# Mutations in a minibinder against a PTS IIB component

The target was the PTS system N-acetylglucosamine-specific IIB component (Glc family) from Streptomycetaceae.

Target sequence: MASKAEKIVAGLGGIDNIEEVEGCITRLRTEVKDPSLIDEAALKAAGAHGVVKMGTAIQVVIGTDADPIAAEIEDMM

Starting minibinder sequence: SEFRRLLKTKEGMRQILRGAISALREYLKEPKSEGGEAIAGILLSEAEKISAMIEASPDARAARQLADFTDFASKVIENQ

Co-folded model of the target and the binder:
């Protein structure tokens, strides 16, 4: 079974699409290579409450403890 | 800038946070989208944790979190 972190990575276009990730209380702040690979429906299915895209800067609002999720993603990188 | 000066003190950080909360509450009176409404609600709950950080330890970390929060809230209000 894919973890929540793995599902979020898939929605962000896969681990190779992620340049940076940081947990910010309720949000994952990310920098991605290709924002066209972002799958908002997949991110919402993984538990995201919202996704805000500003060019290559993608913030995923998870409404839970963002720091553990960010740490799991950093371990994949 | 006045924003950077305010970030240097506990009271300045309180002022910045109150402004961001007020803007989020004003947005929620007439949200532009259901997505923006949901995000703004979560940000109001996040503001409680940022307030606690400021009250407990008004240091560079709290200032960075407040600045990041304020910037994101502004983008939600403008674009969501």
């Amino acid at each position: 079974m894919a973890s929540k972190a793995e599902k979020i990575v898939a929605g962000l276009g896969g681990i190779d699409n992620i340049e940076e990730v940081e947990g910010c209380i309720t949000r994952l702040r990310t920098e991605v290579k290709d924002p066209s690979l972002i799958d908002e429906a997949a991110l919402k299915a993984a538990g995201a409450h919202g996704v805000v895209k500003m060019g290559t800067a993608i913030q995923v609002v998870i409404g839970t403890d963002a720091d553990p999720i960010a740490a799991e993603i950093e371990d994949m990188m | 800038s006045e924003f950077r000066r305010l970030l240097k003190t506990k009271e300045g950080m309180r002022q910045i946070l109150r402004g961001a909360i007020s803007a989020l509450r004003e947005y929620l009176k007439e949200p532009k989208s259901e997505g923006g409404e949901a995000i703004a609600g979560i940000l109001l709950s996040e503001a409680e944790k940022i307030s606690a950080m400021i009250e407990a330890s008004p240091d560079a970390r709290a200032a960075r979190q407040l600045a990041d929060f304020t910037d994101f809230a502004s983008k939600v209000i403008e674009n969501q």

All structures and effects on binding described here were predicted by computation, and none was measured.

## Around target I25 and T26

The mutation Q65I, in helix 4 of the binder, was predicted to diminish binding relative to the starting design. The glutamine had only grazed target C24 and I25, and with isoleucine the binder could not be placed reliably on the target. A side chain that branches next to the backbone may have fitted poorly here, though such light contacts offered little explanation. Q65 was kept.

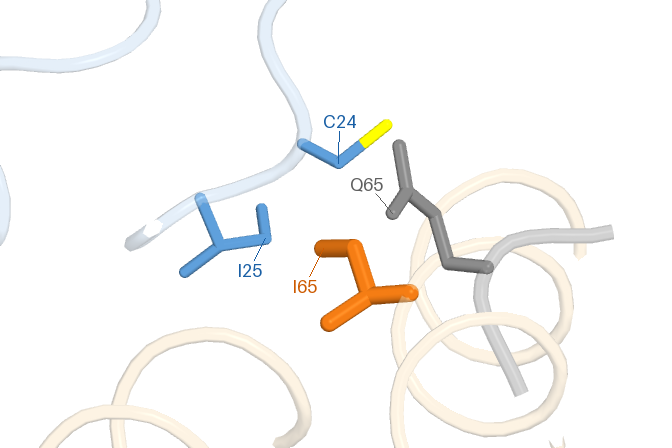
Binder mutation Q65I, with the old side chain in gray, the new one in orange, and target C24 and I25 in blue. Dashes in these pictures mark polar contacts in a single prediction; the text goes by what most predictions agree on, which may be fewer bonds.

E46W, in binder helix 3, was predicted to diminish binding greatly. The glutamate had rested against target I25, hydrogen-bonded to target T26 and formed a salt bridge with target R27. The variant gave no trustworthy bound arrangement. Tryptophan is bulky and uncharged, so it probably could not replace those polar interactions, and E46 stayed.

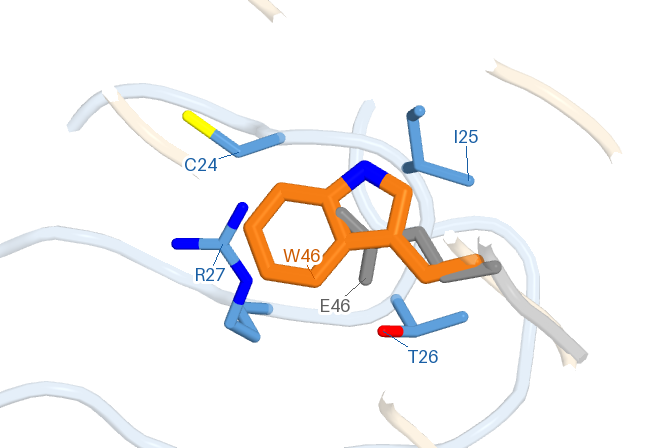
E46W laid onto the earlier design's pose, beside target C24, I25, T26 and R27.

For I42V, one turn earlier in helix 3, the prediction was a large boost in binding. Valine, shorter by one carbon, met the same target residues as isoleucine: T26, H49 and V61. Elsewhere, binder E46 gained packing against target T26 and binder D68 gained a salt bridge with target R27, while binder R64 lost its salt bridge with target E22. The smaller side chain may have let the helices settle more snugly onto the target. This variant became the best design so far.

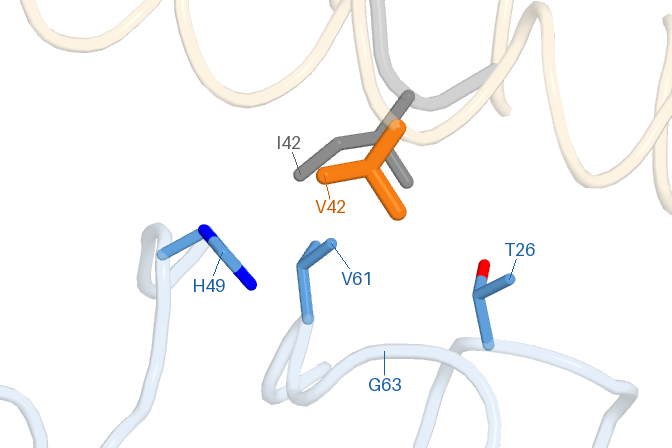
I42V with target T26, H49, V61 and G63.

## Helix 4 and a binder loop

Made on the design carrying V42, the helix 4 mutation D68G was predicted to diminish binding. The aspartate had formed salt bridges with target R27 and R29 and had also lain against R29, whereas glycine hardly reached R27. Leaving these arginines without the acidic partner was the likely cost, and glycine may also have loosened the helix. D68 was retained.

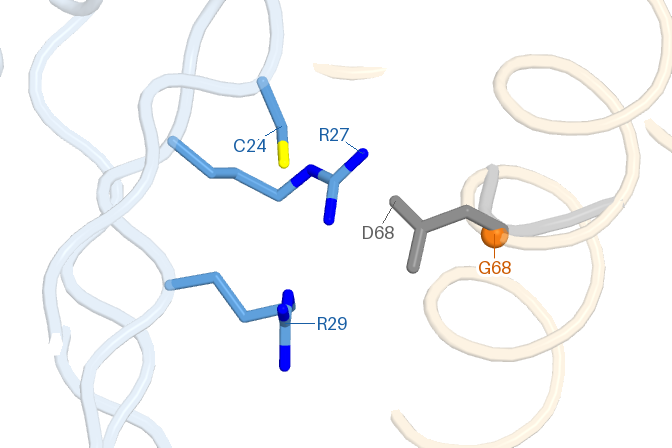
D68G with target C24, R27 and R29.

Q65K left predicted binding about the same. In the best design so far, the glutamine leaned on target I25, while lysine made only glancing contact with target G23. The glutamine's packing therefore seemed dispensable, and the added positive charge found no partner. The mutation was not carried forward.

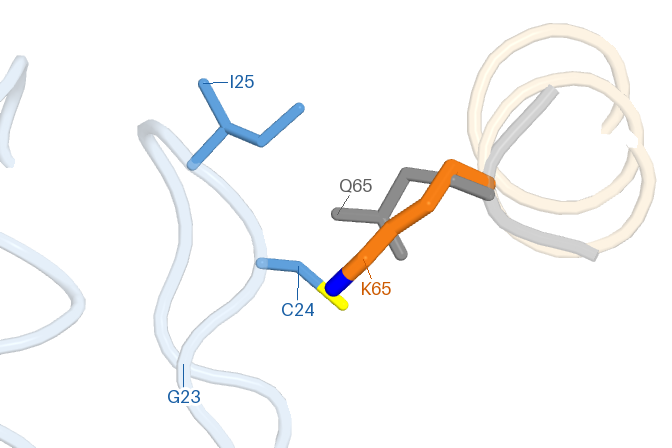
Q65K with target G23, C24 and I25.

In a binder loop, E30N was predicted to make essentially no difference to binding. Neither glutamate nor asparagine kept up any contact with the target, which probably explained why removing the charge mattered so little. The design kept E30.

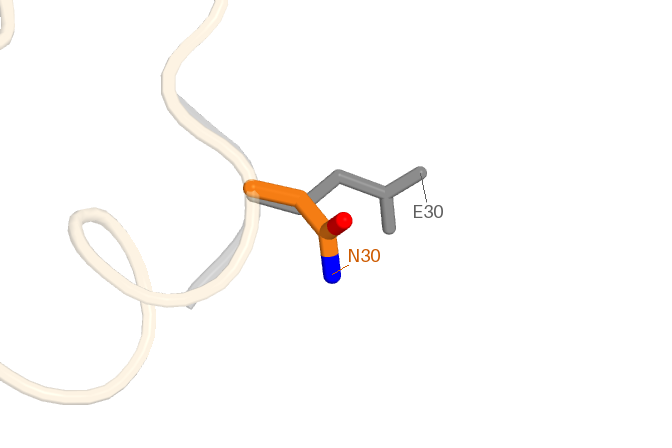
E30N, with no target residue near enough to be drawn.

Back in helix 4, Q65M was predicted neither to boost nor to diminish binding. Methionine lay against target I25, as glutamine had, and Q65 was left in place. Glutamine, lysine and methionine differ in polarity, but all are long and flexible. Their similar results suggested that isoleucine had suffered from its branched shape more than its hydrophobicity, although it had been tried before I42V was adopted.

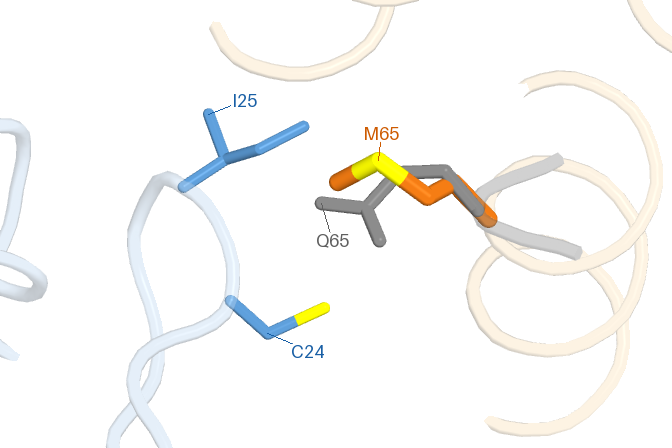
Q65M with target C24 and I25.

## Along helix 3

Shortening a binder side chain with E46D was predicted to diminish binding sharply. Aspartate still sat against target I25 and T26 and hydrogen-bonded to T26, but the salt bridge with target R27 was gone. Binder V42 also lost its packing with target T26, and binder D68 lost both its salt bridge with target R27 and its packing with target R29. Negative charge alone was apparently insufficient: glutamate's extra length seemed necessary to reach R27 and keep the neighboring contacts aligned. E46 was kept.

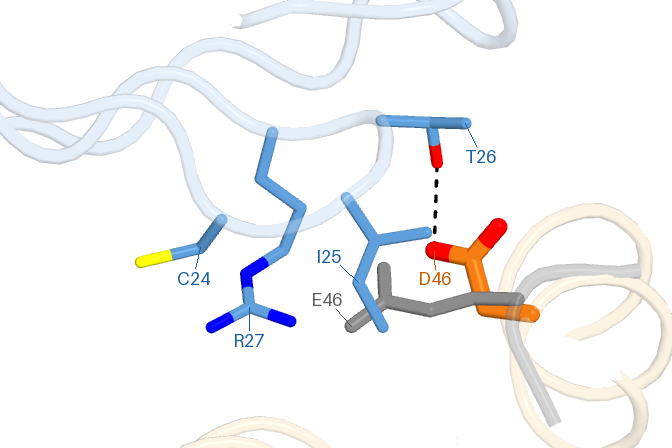
E46D with target C24, I25, T26 and R27.

G35D, early in helix 3, was predicted to boost binding. Glycine had made no lasting contact with the target, whereas aspartate formed a salt bridge with K44 on a target helix. The gain plausibly came from extending the interface with a complementary charge while leaving the existing contacts intact. D35 joined V42 in the best design so far.

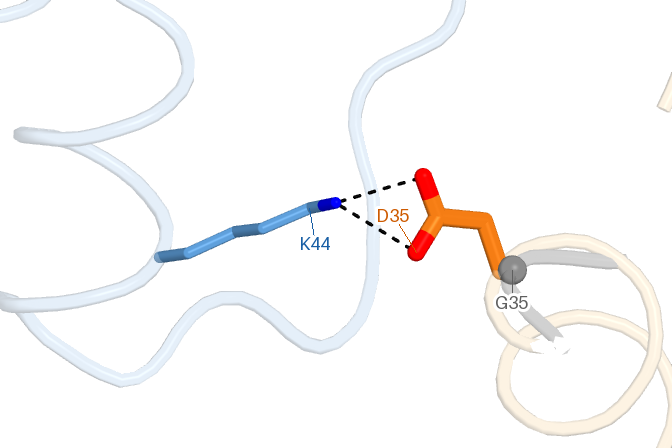
G35D with target K44.

One turn further along, A38Y greatly diminished predicted binding. The alanine had just brushed target H49, and the tyrosine variant could not be positioned on the target with confidence. There may have been too little room for an aromatic ring beside H49, but without a dependable structure that remained a guess. Alanine was retained.

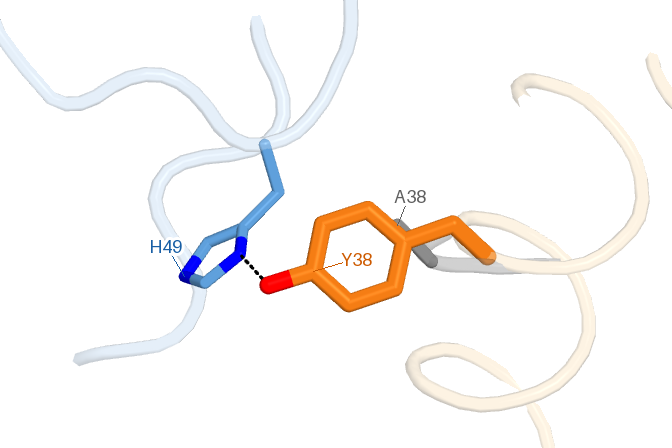
A38Y with target H49.

Replacing the recently added aspartate, D35W was predicted to diminish binding by a wide margin. The salt bridge with target K44 gave way to packing against target K44, G50 and V51, along with a hydrogen bond to the V51 backbone. Meanwhile, binder Q65 lost its packing with target I25, as did binder Q80 with target V52. The new local contacts apparently could not repay the lost charge pair, and the large ring may have shifted the binder enough to disturb helix 4. D35 stayed.

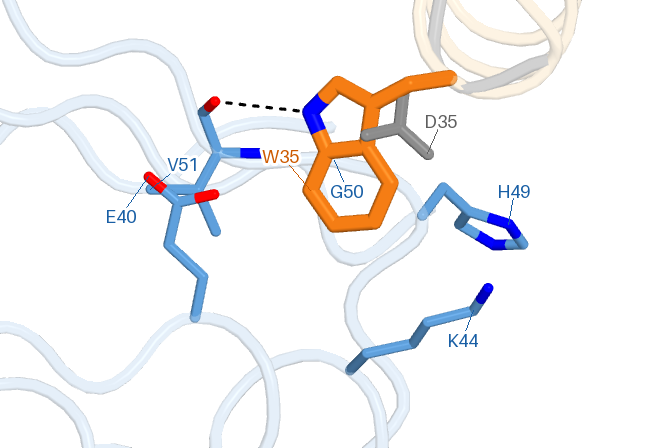
D35W with target E40, K44, H49, G50 and V51.

## Beside target T26, R27 and R29

With D68T in helix 4, binding was predicted to diminish. Threonine preserved the packing against target R29 but could not reproduce the aspartate's salt bridges with target R27 and R29. Binder R64 regained its salt bridge with target E22, though it also came close to the like charge of target R29. Together with D68G, this suggested that negative charge was what mattered at binder position 68, and the aspartate was kept.

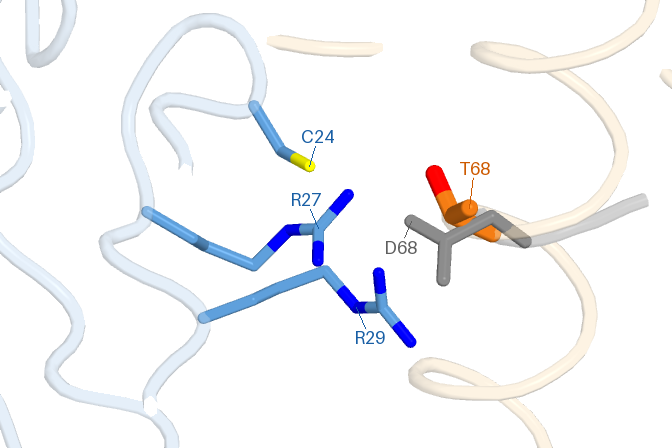
D68T with target C24, R27 and R29.

The helix 3 mutation S45I boosted predicted binding. Serine had skimmed target T26, and isoleucine made similarly faint contact with target T64, so the contacts did not explain the gain. A larger nonpolar side chain might have shielded the edge of the interface or steadied the helix. I45 was carried forward with D35 and V42.

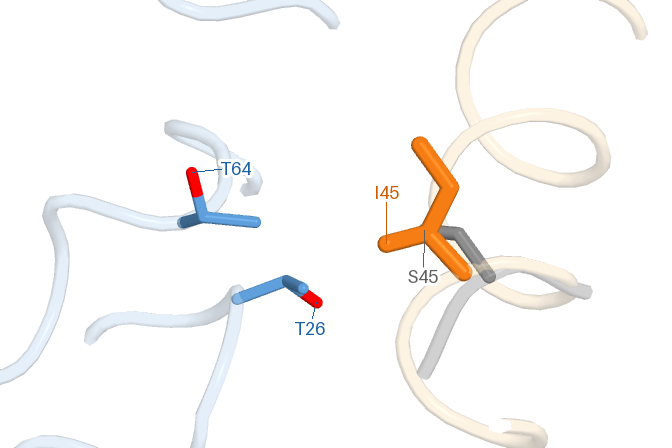
S45I with target T26 and T64.

On that background, E46F was predicted to diminish binding severely. Phenylalanine maintained packing with target I25 and T26 and reached target G63 and T64 as well. However, it gave up the glutamate's hydrogen bonds to the side chain and backbone of T26, and its salt bridge with target R27. Binder L43 gained packing with target T26, but binder V42 lost it, binder D68 no longer lay against target R29, and binder D35 came near the like charge of target E40. Wider nonpolar contact seemed a poor substitute for the polar network, and E46 remained.

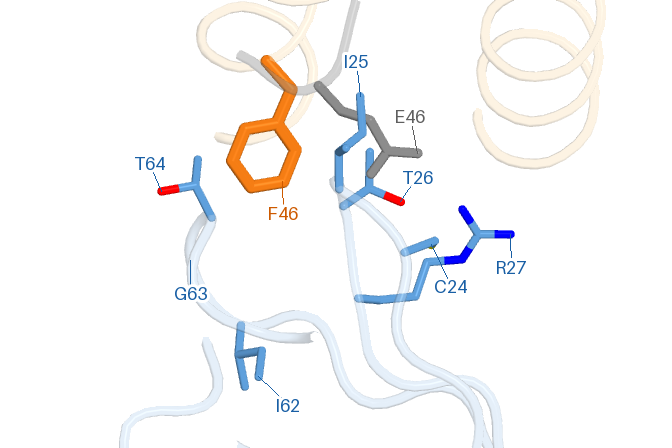
E46F with target I25, T26, R27, G63 and T64 among the residues drawn.

Predicted binding was also much diminished by F69E, in helix 4. Both phenylalanine and glutamate made only marginal contact with target R27, and the new acid formed no salt bridge with it. The target contacts did not account for so large an effect. One possibility was that the ring supported the binder's own hydrophobic packing, where a charge would be costly. F69 was kept.

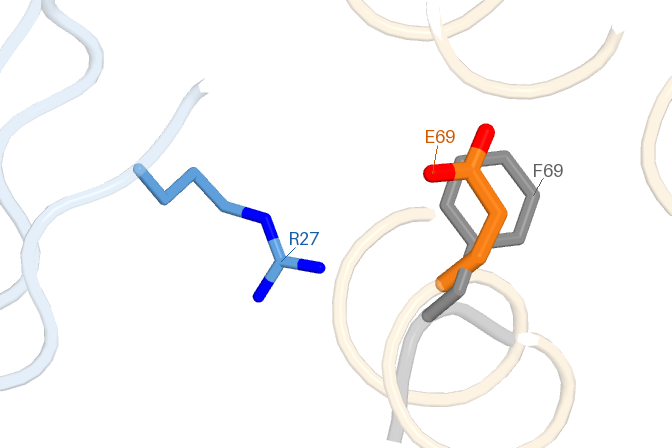
F69E with target R27.

L43I, an exchange of isomers in helix 3, was predicted to diminish binding. Leucine had lightly touched target T26 and R27, while isoleucine pressed more fully against R27. Binder I45 gained packing with target T64, but binder E46 lost its hydrogen bond to the backbone of target T26, and binder I50 lost its packing with target I25. Moving the branch toward the backbone may have nudged the helix out of line with this target loop. The mutation was not adopted.

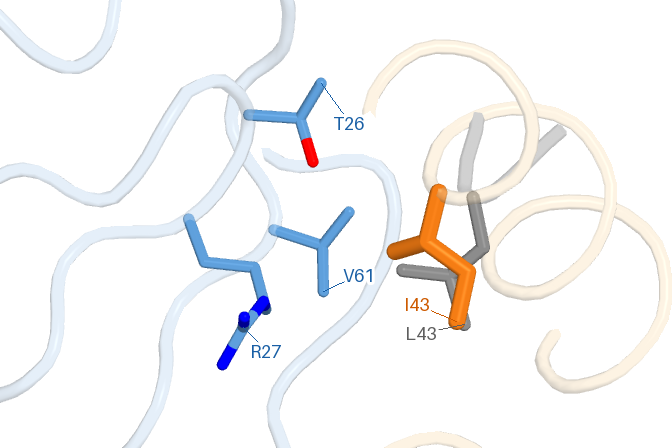
L43I with target T26, R27 and V61.

## The interface as a whole

The best design overall carried G35D, I42V and S45I. It was predicted to bind far better than the starting design, and its interface was modelled with confidence.

Final minibinder sequence: SEFRRLLKTKEGMRQILRGAISALREYLKEPKSEDGEAIAGVLLIEAEKISAMIEASPDARAARQLADFTDFASKVIENQ

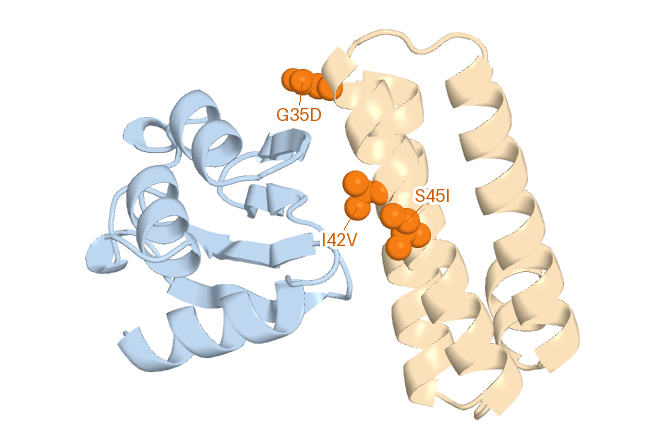
The whole final complex, with the target in pale blue, the binder in pale orange, and the side chains changed by G35D, I42V and S45I as orange spheres.

The predictions favored a binder that met the target's basic residues with well-placed acids. Binder position 46 called for glutamate, which could hydrogen-bond to target T26 while reaching target R27. Aspartate was favored at binder position 68, opposite target R27 and R29, and at position 35, opposite target K44.

Alongside these charges, the predictions favored compact nonpolar packing. Valine was much preferred to isoleucine at binder position 42, against target T26, H49 and V61. Isoleucine was preferred to serine at position 45, and leucine to isoleucine at position 43. Binder I39 covered target G50 and V61, and binder F72 lay across target R27, V52, Q59 and V61. Binder K49 and I50 met target I25, while binder K75 and Q80 met target M54 and V52, respectively. Positions 39, 49, 50, 72, 75 and 80 were never varied, so their best side chains remained unknown. Binder position 65 tolerated long, flexible residues, and loop position 30 accepted asparagine.

The changes to avoid in the binder, according to the predictions, were aromatic rings at positions 35, 38 and 46, a shorter acid at 46, loss of the charge at 68, isoleucine at 43 or 65, and an acid in place of F69. Added packing was not favored when it came at the expense of the polar contacts with target T26, R27 and K44.